The target was the trafficking protein particle complex subunit from Naumovozyma.

Target sequence: MSTIIPSFITVIDTRDVPIIVFVPRQESDDVNKVLKYNTFSNISLDYFESRLINWSITDDVTPIKLLFQLEGVSVFGMFIKQTNLKIVIGFTGNLPDPTDNALVGIFKSVRKTYIDIKCNPFLNYSLDDGANQELKEKIDAKFHELFSSKI

Starting binder sequence: GLEELKEMFFEIAKEFLEQFKGEKKLKRFYEIVEFFAKIVESGDLDEEELEDLIEKLRYLLKEAYKYRKKEKKKKKKQ

The two are predicted to dock like this:
Amino acid sequence: MSTIIPSFITVIDTRDVPIIVFVPRQESDDVNKVLKYNTFSNISLDYFESRLINWSITDDVTPIKLLFQLEGVSVFGMFIKQTNLKIVIGFTGNLPDPTDNALVGIFKSVRKTYIDIKCNPFLNYSLDDGANQELKEKIDAKFHELFSSKI
Amino acid sequence: GLEELKEMFFEIAKEFLEQFKGEKKLKRFYEIVEFFAKIVESGDLDEEELEDLIEKLRYLLKEAYKYRKKEKKKKKKQ
């Protein structure tokens, strides 16, 4: 079984501005890739506002949709309307068997990480503050633990 | 199943609301309970994810009762 590993992860909440654009360590040394992934993150924002895309739940599952493919990167999105949570994940090249389980699993892990960190009852920040630097730093650290190569 | 877990979640959430609504120092706990409720209402959680939220909610309720116990001790001393 092949493990698919994201090239970037973008989380967007209440203000429609990315909280974080995460790039794993194995990719972050290439400045051109980092710039490209930030650009792709900004492009993805238009897809969540598009009237041509149906983000409604189908069969009790929040849909994950391929938003676009560009420069060898496939970019997928998930929009949870109830909390205005948007997750964008890009994958480069080898998605050998991009099965529902593998892709869904990664999105669920990203969502769980966001919930666990945002909803810590002992941190002094409002749940309405989408631009909190501490939230960003904690999510970044956890994403590196989950998705970055150890050095 | 899944429907029974959702009922359990909302029973615990209702207990929190009934017992601690209006407690200023528990405002963040209340915000978290409401956020969890929105996620459960999305309908896309599996049983493992919902059980995880229930455990988190039970923890919040336990901490809220601990807060109340501490506040009662303070008032009895003065």
């Amino acid at each position: 079984m092949s493990t698919i590993i994201p090239s970037f992860i973008t989380v967007i909440d209440t203000r429609d501005v990315p909280i974080i654009v995460f790039v794993p360590r194995q990719e972050s040394d290439d400045v051109n890739k980092v710039l490209k992934y930030n650009t792709f993150s900004n492009i993805s924002l238009d897809y969540f506002e598009s009237r041509l895309i149906n983000w409604s739940i189908t069969d009790d599952v929040t849909p994950i949709k391929l938003l676009f493919q560009l420069e060898g990167v496939s970019v997928f999105g998930m929009f949870i309307k109830q909390t205005n949570l948007k997750i964008v994940i890009g994958f480069t090249g080898n998605l050998p068997d991009p099965t529902d389980n593998a892709l869904v699993g990664i999105f669920k892990s990203v969502r769980k990480t966001y919930i666990d960190i945002k909803c810590n009852p002992f941190l002094n920040y409002s749940l309405d503050d989408g631009a909190n630097q501490e939230l960003k730093e904690k999510i970044d650290a956890k994403f590196h633990e989950l998705f970055s190569s150890k050095i | 199943g899944l429907e029974e877990l959702k009922e359990m979640f909302f029973e615990i959430a209702k207990e929190f609301l009934e017992q601690f609504k209006g407690e200023k120092k528990l405002k963040r706990f209340y915000e978290i309970v409401e956020f969890f409720a929105k996620i459960v209402e999305s309908g896309d959680l599996d049983e493992e994810e919902l059980e995880d939220l229930i455990e988190k909610l039970r923890y919040l309720l336990k901490e809220a009762y601990k807060y109340r116990k501490k506040e009662k001790k303070k008032k009895k001393k003065q």

Every structure and binding effect described here was predicted by computation, not measured.

## Mutant 1

Four binder residues changed: arginine 28 to glutamine, glutamate 31 to aspartate, lysine 38 to glutamate and tyrosine 59 to arginine. Arg28 had hydrogen-bonded to the target backbone at Lys118, Asn120, Leu123 and Tyr125. Glu31 had touched target Leu127, Lys38 target Gln82 and Thr83, and Tyr59 target Phe122.

Predicted binding was greatly weakened relative to the starting design, which remained the baseline. The mutant could not be placed reliably on the target. Losing arginine's hydrogen bonds was one plausible cause.

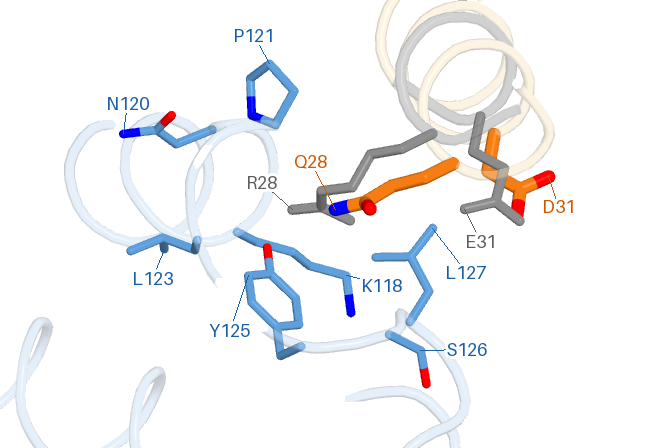
Arginine 28 to glutamine and glutamate 31 to aspartate, with old side chains gray, new ones orange, and target residues, including Lys118, Tyr125 and Leu127, blue. Only one of the repeated predictions is pictured each time, with dashes for its possible hydrogen bonds; the text goes by what most predictions agree on, which may be fewer bonds.

## Mutant 2

The changes were glutamate 31 to leucine, beside target Leu127, and glutamate 49 to histidine. Glu49 had formed salt bridges with target Lys108 and Arg111.

Binding after these changes was predicted to be much weaker. Leu31 only grazed target Leu127, His49 lay against target Lys112, and binder Asp46 also lost its salt bridge to target Lys108. A largely neutral histidine probably suited this positive patch poorly.

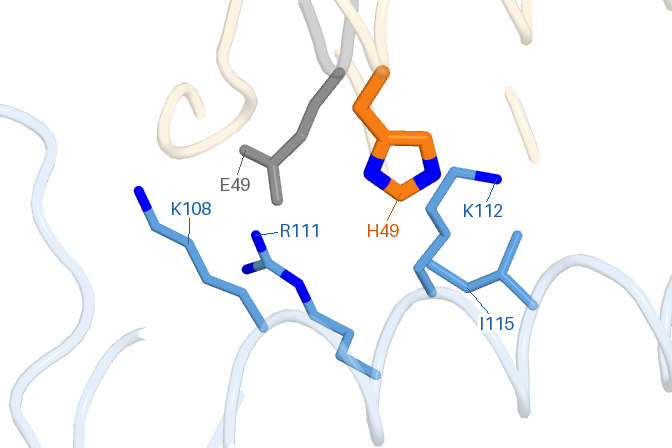
Glutamate 49 to histidine, near target Lys108, Arg111 and Lys112.

## Mutant 3

Isoleucine 32 and leucine 60 both changed to phenylalanine. Both had rested on target Pro121, and Ile32 also on target Cys119.

The computed verdict for binding was impairment. Phe60 kept its contact, but Phe32 lost target Pro121, and binder Arg28 lost its hydrogen bond to target Lys118. The rings may have been too bulky for this stretch of the target.

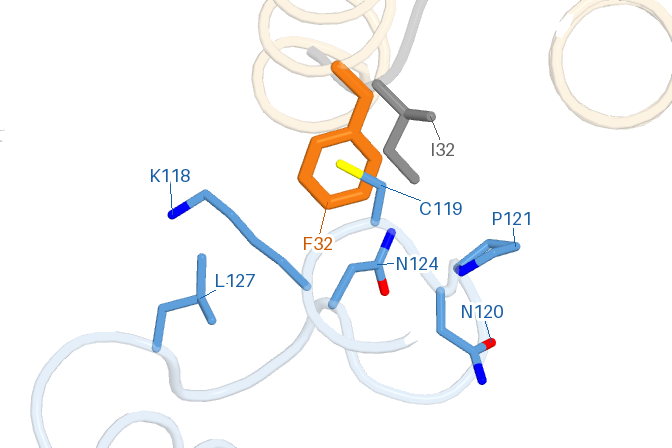
Isoleucine 32 to phenylalanine, near target Cys119 and Pro121.

## Mutant 4

This mutant changed phenylalanine 29 to methionine, phenylalanine 35 to threonine, serine 42 to histidine and glutamate 49 to glutamine. Phe29 had touched target Pro121, and Phe35 target Thr83, Tyr114 and Cys119. Ser42 had brushed target Ile57, Ile80 and Gln82, while Glu49 had paired with target Lys108 and Arg111.

Against the baseline, the changes sharply lowered predicted affinity. No trustworthy bound arrangement emerged, perhaps because nonpolar surface and a complementary charge were removed together.

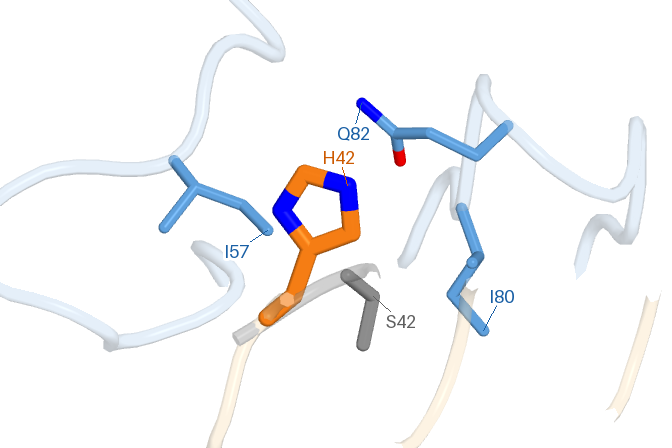
Serine 42 to histidine, near target Ile57, Ile80 and Gln82.

## Mutant 5

The changes were aspartate 44 to valine, aspartate 52 to glutamate, lysine 56 to tyrosine and glutamate 63 to valine. The first three had formed salt bridges with target Arg111, Lys112 and Asp116, respectively, and Glu63 had touched target Phe122.

Predicted binding was essentially unchanged, and the baseline stayed. Val44 met target Ile57, Ile80 and Arg111, Glu52 kept its bridge, and Tyr56 hydrogen-bonded to the backbone of target Cys119. The new contacts may have roughly offset the lost charge pairs.

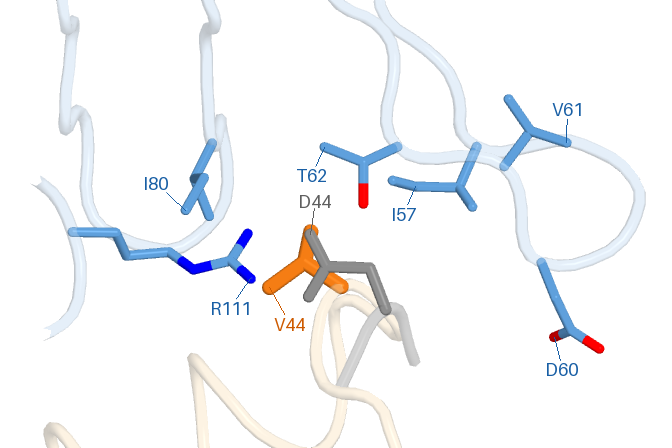
Aspartate 44 to valine, near target Ile57, Thr62, Ile80 and Arg111.

## Mutant 6

Aspartate 46 changed to glutamate and leucine 53 to isoleucine. Asp46 had formed a salt bridge with target Lys108, and Leu53 had grazed target Ile115.

Modelled binding after these changes was weaker. Glu46 kept the bridge, while Ile53 made no lasting contact with the target. Such small differences did not clearly explain the decline.

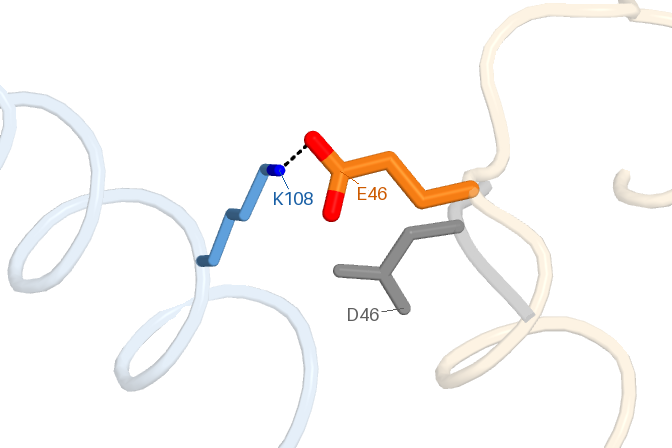
Aspartate 46 to glutamate, near target Lys108.

## Mutant 7

Isoleucine 39 changed to phenylalanine and glutamate 63 to valine. Ile39 had sat against target Thr83 and Ile115, and Glu63 against target Phe122.

The predicted verdict for binding was improvement, and this mutant became the baseline. Phe39 kept isoleucine's contacts and also reached target Ile80, Leu85 and Arg111, while Val63 lost touch with the target. The ring probably filled a mostly nonpolar hollow more fully, although neither change was tested alone.

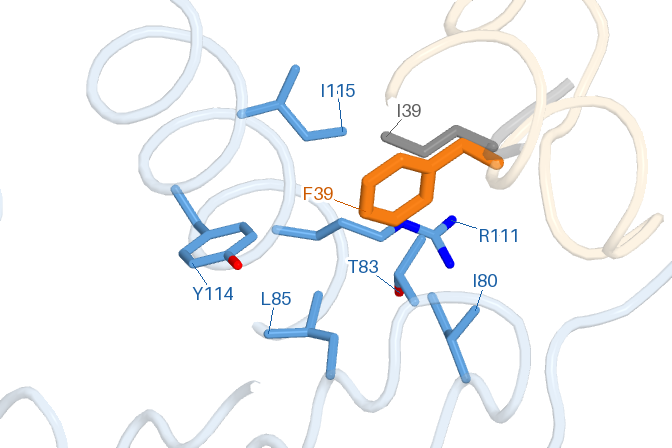
Isoleucine 39 to phenylalanine, near target Ile80, Thr83, Leu85 and Ile115.

## Mutant 8

The changes were lysine 38 to serine, phenylalanine 39 to glycine, aspartate 46 to tryptophan and valine 63 to leucine. Lys38 had touched target Gln82, Phe39 had occupied the hollow, Asp46 had paired with target Lys108, and Val63 had lacked a partner.

Together they dropped predicted affinity far below the baseline. Trp46 and Leu63 found contacts, but Ser38 had none, the salt bridge disappeared and Gly39 left the hollow empty. Glycine may also have destabilized the binder's second helix.

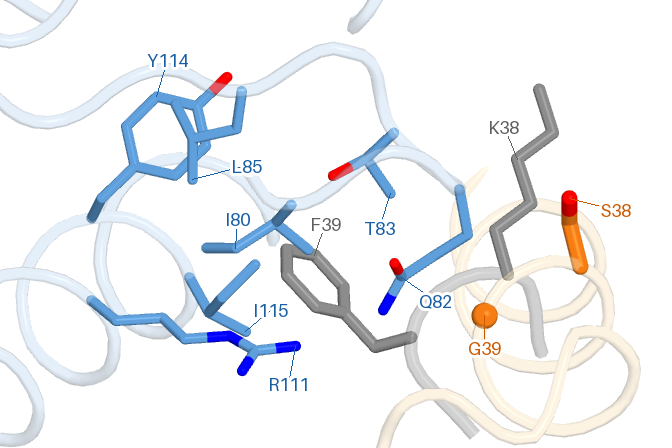
Phenylalanine 39 to glycine and lysine 38 to serine, near target Ile80, Gln82 and Ile115.

## Mutant 9

Isoleucine 32 changed to valine and leucine 53 to tyrosine. Ile32 had touched target Cys119 and Pro121, and Leu53 had just reached target Ile115.

Computed binding was greatly weakened relative to the baseline. Val32 kept its contacts and Tyr53 settled on target Ile115. However, binder Phe35 lost target Tyr114 and Lys118, and binder Phe39 lost target Thr83, suggesting that the pair disturbed neighbouring side chains.

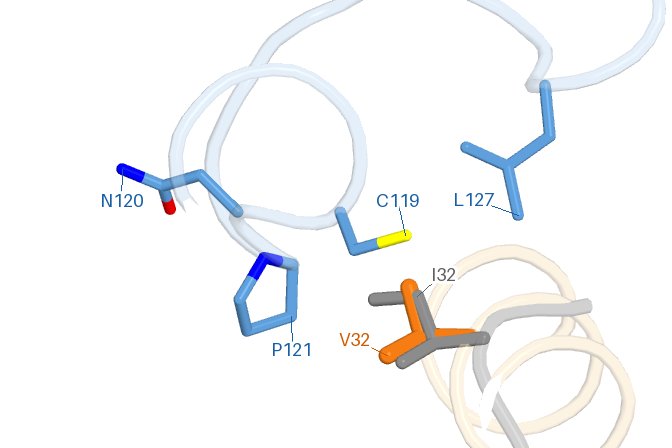
Isoleucine 32 to valine, near target Cys119 and Pro121.

## Mutant 10

This mutant changed methionine 8 to lysine, phenylalanine 39 to leucine, leucine 50 to isoleucine and valine 63 to glutamate. Only Phe39, in the hollow, had consistently touched the target.

Binding afterwards was predicted to be about the same, and the baseline was kept. Leu39 reached only target Thr83 and Ile115, while Glu63 regained target Phe122. A smaller nonpolar residue at position 39 seemed tolerable in this combination.

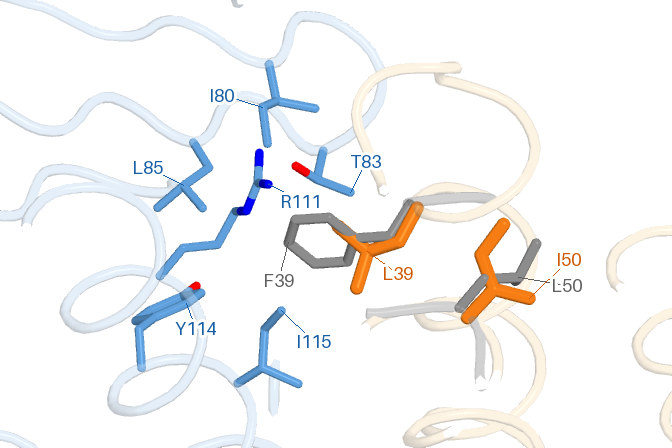
Phenylalanine 39 to leucine and leucine 50 to isoleucine, with target Thr83, Leu85 and Ile115.

## Mutant 11

The changes were arginine 28 to tyrosine, phenylalanine 29 to threonine, phenylalanine 35 to leucine and glutamate 49 to phenylalanine. Arg28 and Phe29 had held the target loop around Pro121, Phe35 had covered a patch including target Tyr114 and Cys119, and Glu49 had paired with target Arg111.

The computed verdict for binding was severe impairment, and no reliable complex was found. Removing polar anchors at both the loop and the positive patch was a likely contributor.

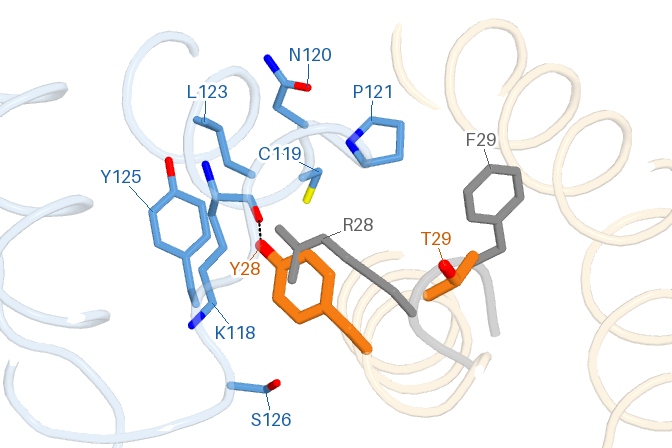
Arginine 28 to tyrosine and phenylalanine 29 to threonine, near target Asn120, Pro121 and Tyr125.

## Mutant 12

Phenylalanine 10 changed to arginine, aspartate 44 to valine, tyrosine 59 to tryptophan and lysine 74 to glutamate. Asp44 had touched target Ile57 and Ile80, and Tyr59 target Phe122. The others had made no stable target contact.

The set kept expected affinity near the baseline and was not adopted. Val44 retained both isoleucine contacts, and Trp59 added target Pro121. The lost backbone hydrogen bonds at position 44 may have cancelled any gain.

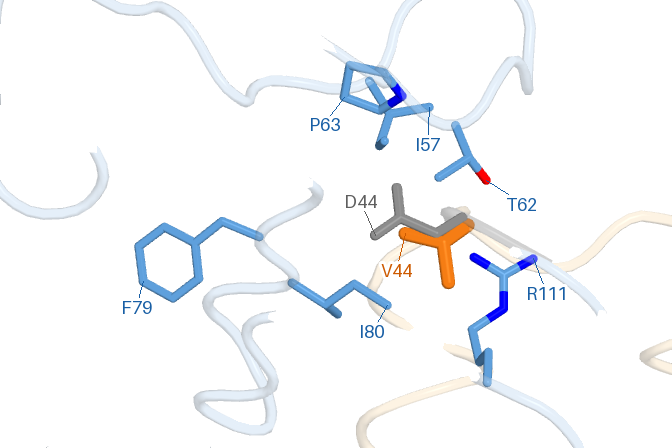
Aspartate 44 to valine, near target Ile57, Thr62 and Ile80.

## Mutant 13

Phenylalanines 35 and 36 changed to leucine, aspartate 44 to valine and leucine 53 to tyrosine. Both rings had touched target Cys119, with Phe35 also reaching target Thr83, Tyr114, Lys118 and Leu127. Asp44 had lain against target Ile57 and Ile80, and Leu53 had grazed target Ile115.

Predicted binding improved, and all four changes entered the baseline. Leu35 kept only target Thr83, Leu36 and Val44 retained their packing partners, and Tyr53 rested on target Ile115. Since Tyr53 had also appeared in mutant 9, the smaller leucines may have made room for it here.

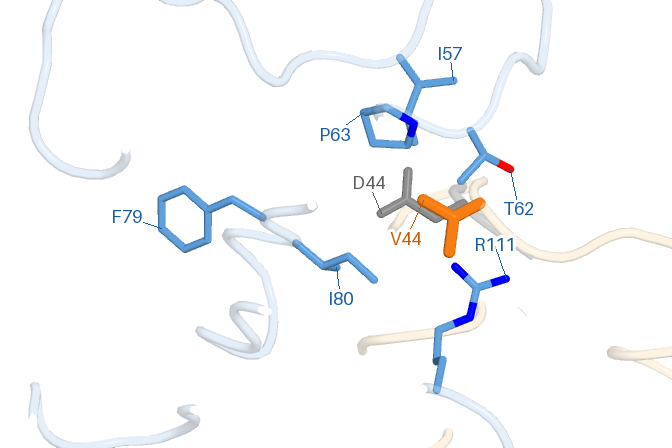
Aspartate 44 to valine, near target Ile57, Ile80 and Arg111.

## Mutant 14

Isoleucine 32 changed to valine and leucine 45 to phenylalanine. Ile32 had touched target Cys119 and Pro121, and Leu45 had brushed target Arg111.

Modelled binding after these changes was about the same, so neither was kept. Val32 preserved its contacts and Phe45 reached target Ile115, but binder Val44 lost target Ile57. The result suggested that valine 32 alone did not account for the outcome of mutant 9.

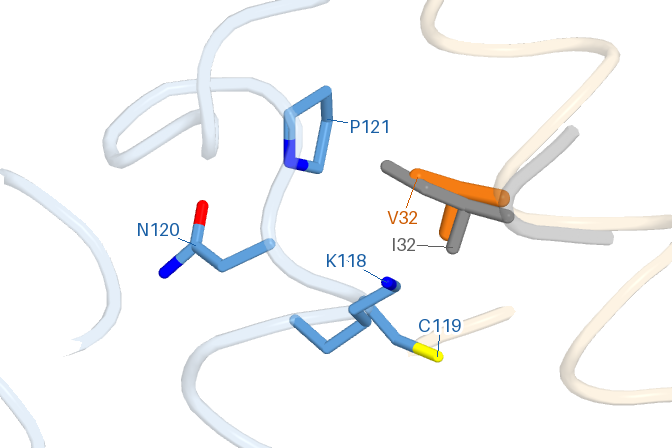
Isoleucine 32 to valine, near target Cys119, Asn120 and Pro121.

## Mutant 15

The changes were arginine 28 to lysine, leucine 35 to tyrosine, leucine 36 to glutamate and lysine 56 to tyrosine. Arg28 had hydrogen-bonded to target Lys118, Leu35 had touched target Thr83, Leu36 had touched target Cys119, and Lys56 had paired with target Asp116.

The predicted verdict for binding was a large impairment. Lys28 and Tyr56 both bonded to the target backbone and Tyr35 gained contacts, but Glu36 scarcely reached target Cys119. Placing a charge in that nonpolar setting was a plausible cost.

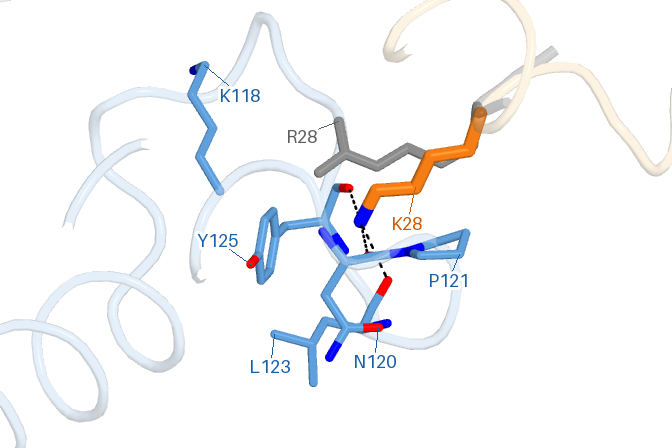
Arginine 28 to lysine, near target Asn120, Leu123 and Tyr125.

## Mutant 16

Leucine 2 changed to lysine, aspartate 52 to glutamate, lysine 56 to tyrosine and tyrosine 67 to isoleucine. Asp52 had paired with target Lys112. Lys56 had paired with target Asp116 while lying near the like charge of target Lys112. The others had lacked steady target contacts.

The changes raised predicted affinity above the baseline and were carried forward. Lys2 formed a salt bridge with target Asp60, Glu52 kept its bridge, and Tyr56 hydrogen-bonded to the backbone of target Cys119. Glu52 and Tyr56 had brought no net gain within mutant 5, so Lys2 or the altered surroundings may have mattered.

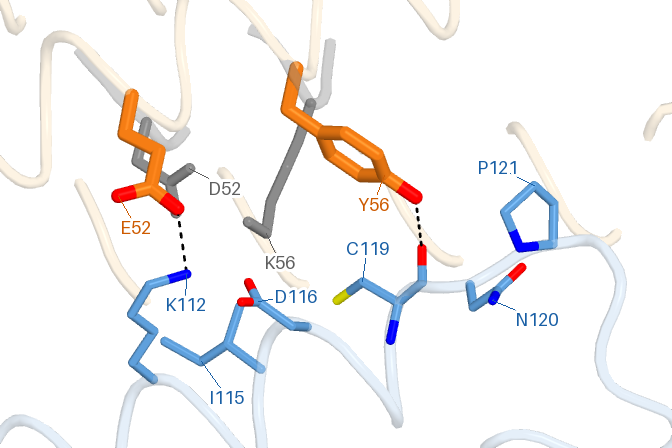
Lysine 56 to tyrosine and aspartate 52 to glutamate, near target Lys112, Asp116 and Cys119.

## Mutant 17

This mutant changed arginine 28 to aspartate, phenylalanine 39 and glycine 43 to methionine, and valine 44 to tyrosine. Arg28 had bonded to the backbone of target Leu123 and Tyr125, and Phe39 had filled the hollow. Gly43 had grazed target Ile57, and Val44 had touched target Ile57, Ile80 and Arg111.

Computed binding was greatly weakened. Met43 gained contacts and Tyr44 met target Ile57 and Asp60, but Met39 covered less of the hollow and Asp28 lost the hydrogen bonds. Aspartate, short and negative, probably could not replace arginine as a donor to backbone carbonyls.

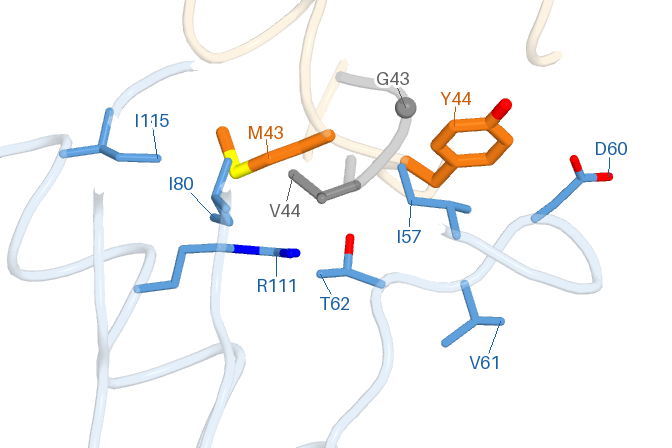
Valine 44 to tyrosine and glycine 43 to methionine, near target Ile57, Asp60 and Ile80.

## Mutant 18

The changes were leucine 36 to methionine, serine 42 to glycine, aspartate 46 to tyrosine and glutamate 52 to phenylalanine. Leu36 had touched target Cys119 and Ser42 target Gln82, while the acids had paired with target Lys108 and Lys112.

Binding after these changes was predicted to be much weaker. Met36 kept its contact and Tyr46 leaned on target Lys108, but Gly42 and Phe52 hardly met the target. Losing both salt bridges probably contributed.

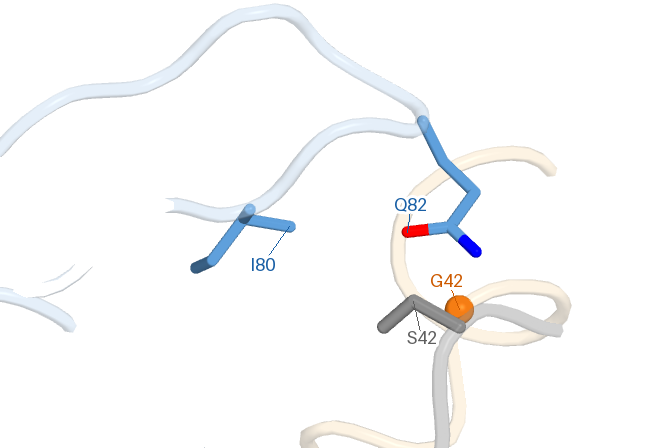
Serine 42 to glycine, near target Ile80 and Gln82.

## The resulting design

Mutant 16, which also carried the changes of mutants 7 and 13, was the best design. It had a confidently modelled interface and was predicted to bind far better than the start.

Final binder sequence: GKEELKEMFFEIAKEFLEQFKGEKKLKRFYEIVELLAKFVESGVLDEEELEEYIEYLRYLLKVAYKIRKKEKKKKKKQ

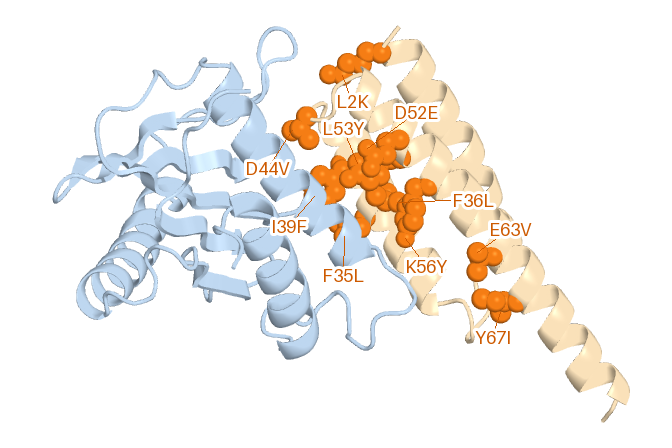
The whole final complex, with the target pale blue, the binder pale orange and side chains that differ from the start as orange spheres.

The predictions favored a nonpolar face on the binder's second helix. Phe39 filled the hollow formed by target Ile80, Thr83, Leu85, Tyr114 and Ile115, while Phe29 and medium-sized residues at 32, 35 and 36 covered target Cys119 and Pro121. Around this face, Val44 met target Ile57 and Ile80, and Tyr53, favored alongside leucines at 35 and 36, touched target Ile115 and hydrogen-bonded to target Asp116.

They also favored matched polar groups: Arg28 and Tyr56 bonding to the target backbone, acids at 46, 49 and 52 facing target Lys108, Arg111 and Lys112, and possibly Lys2 facing target Asp60. Because changes always came in groups, these individual roles remained inferences. The predictions argued against combinations that replaced Arg28, removed those acids, emptied position 39, put a charge at 36 or placed rings at both 32 and 60.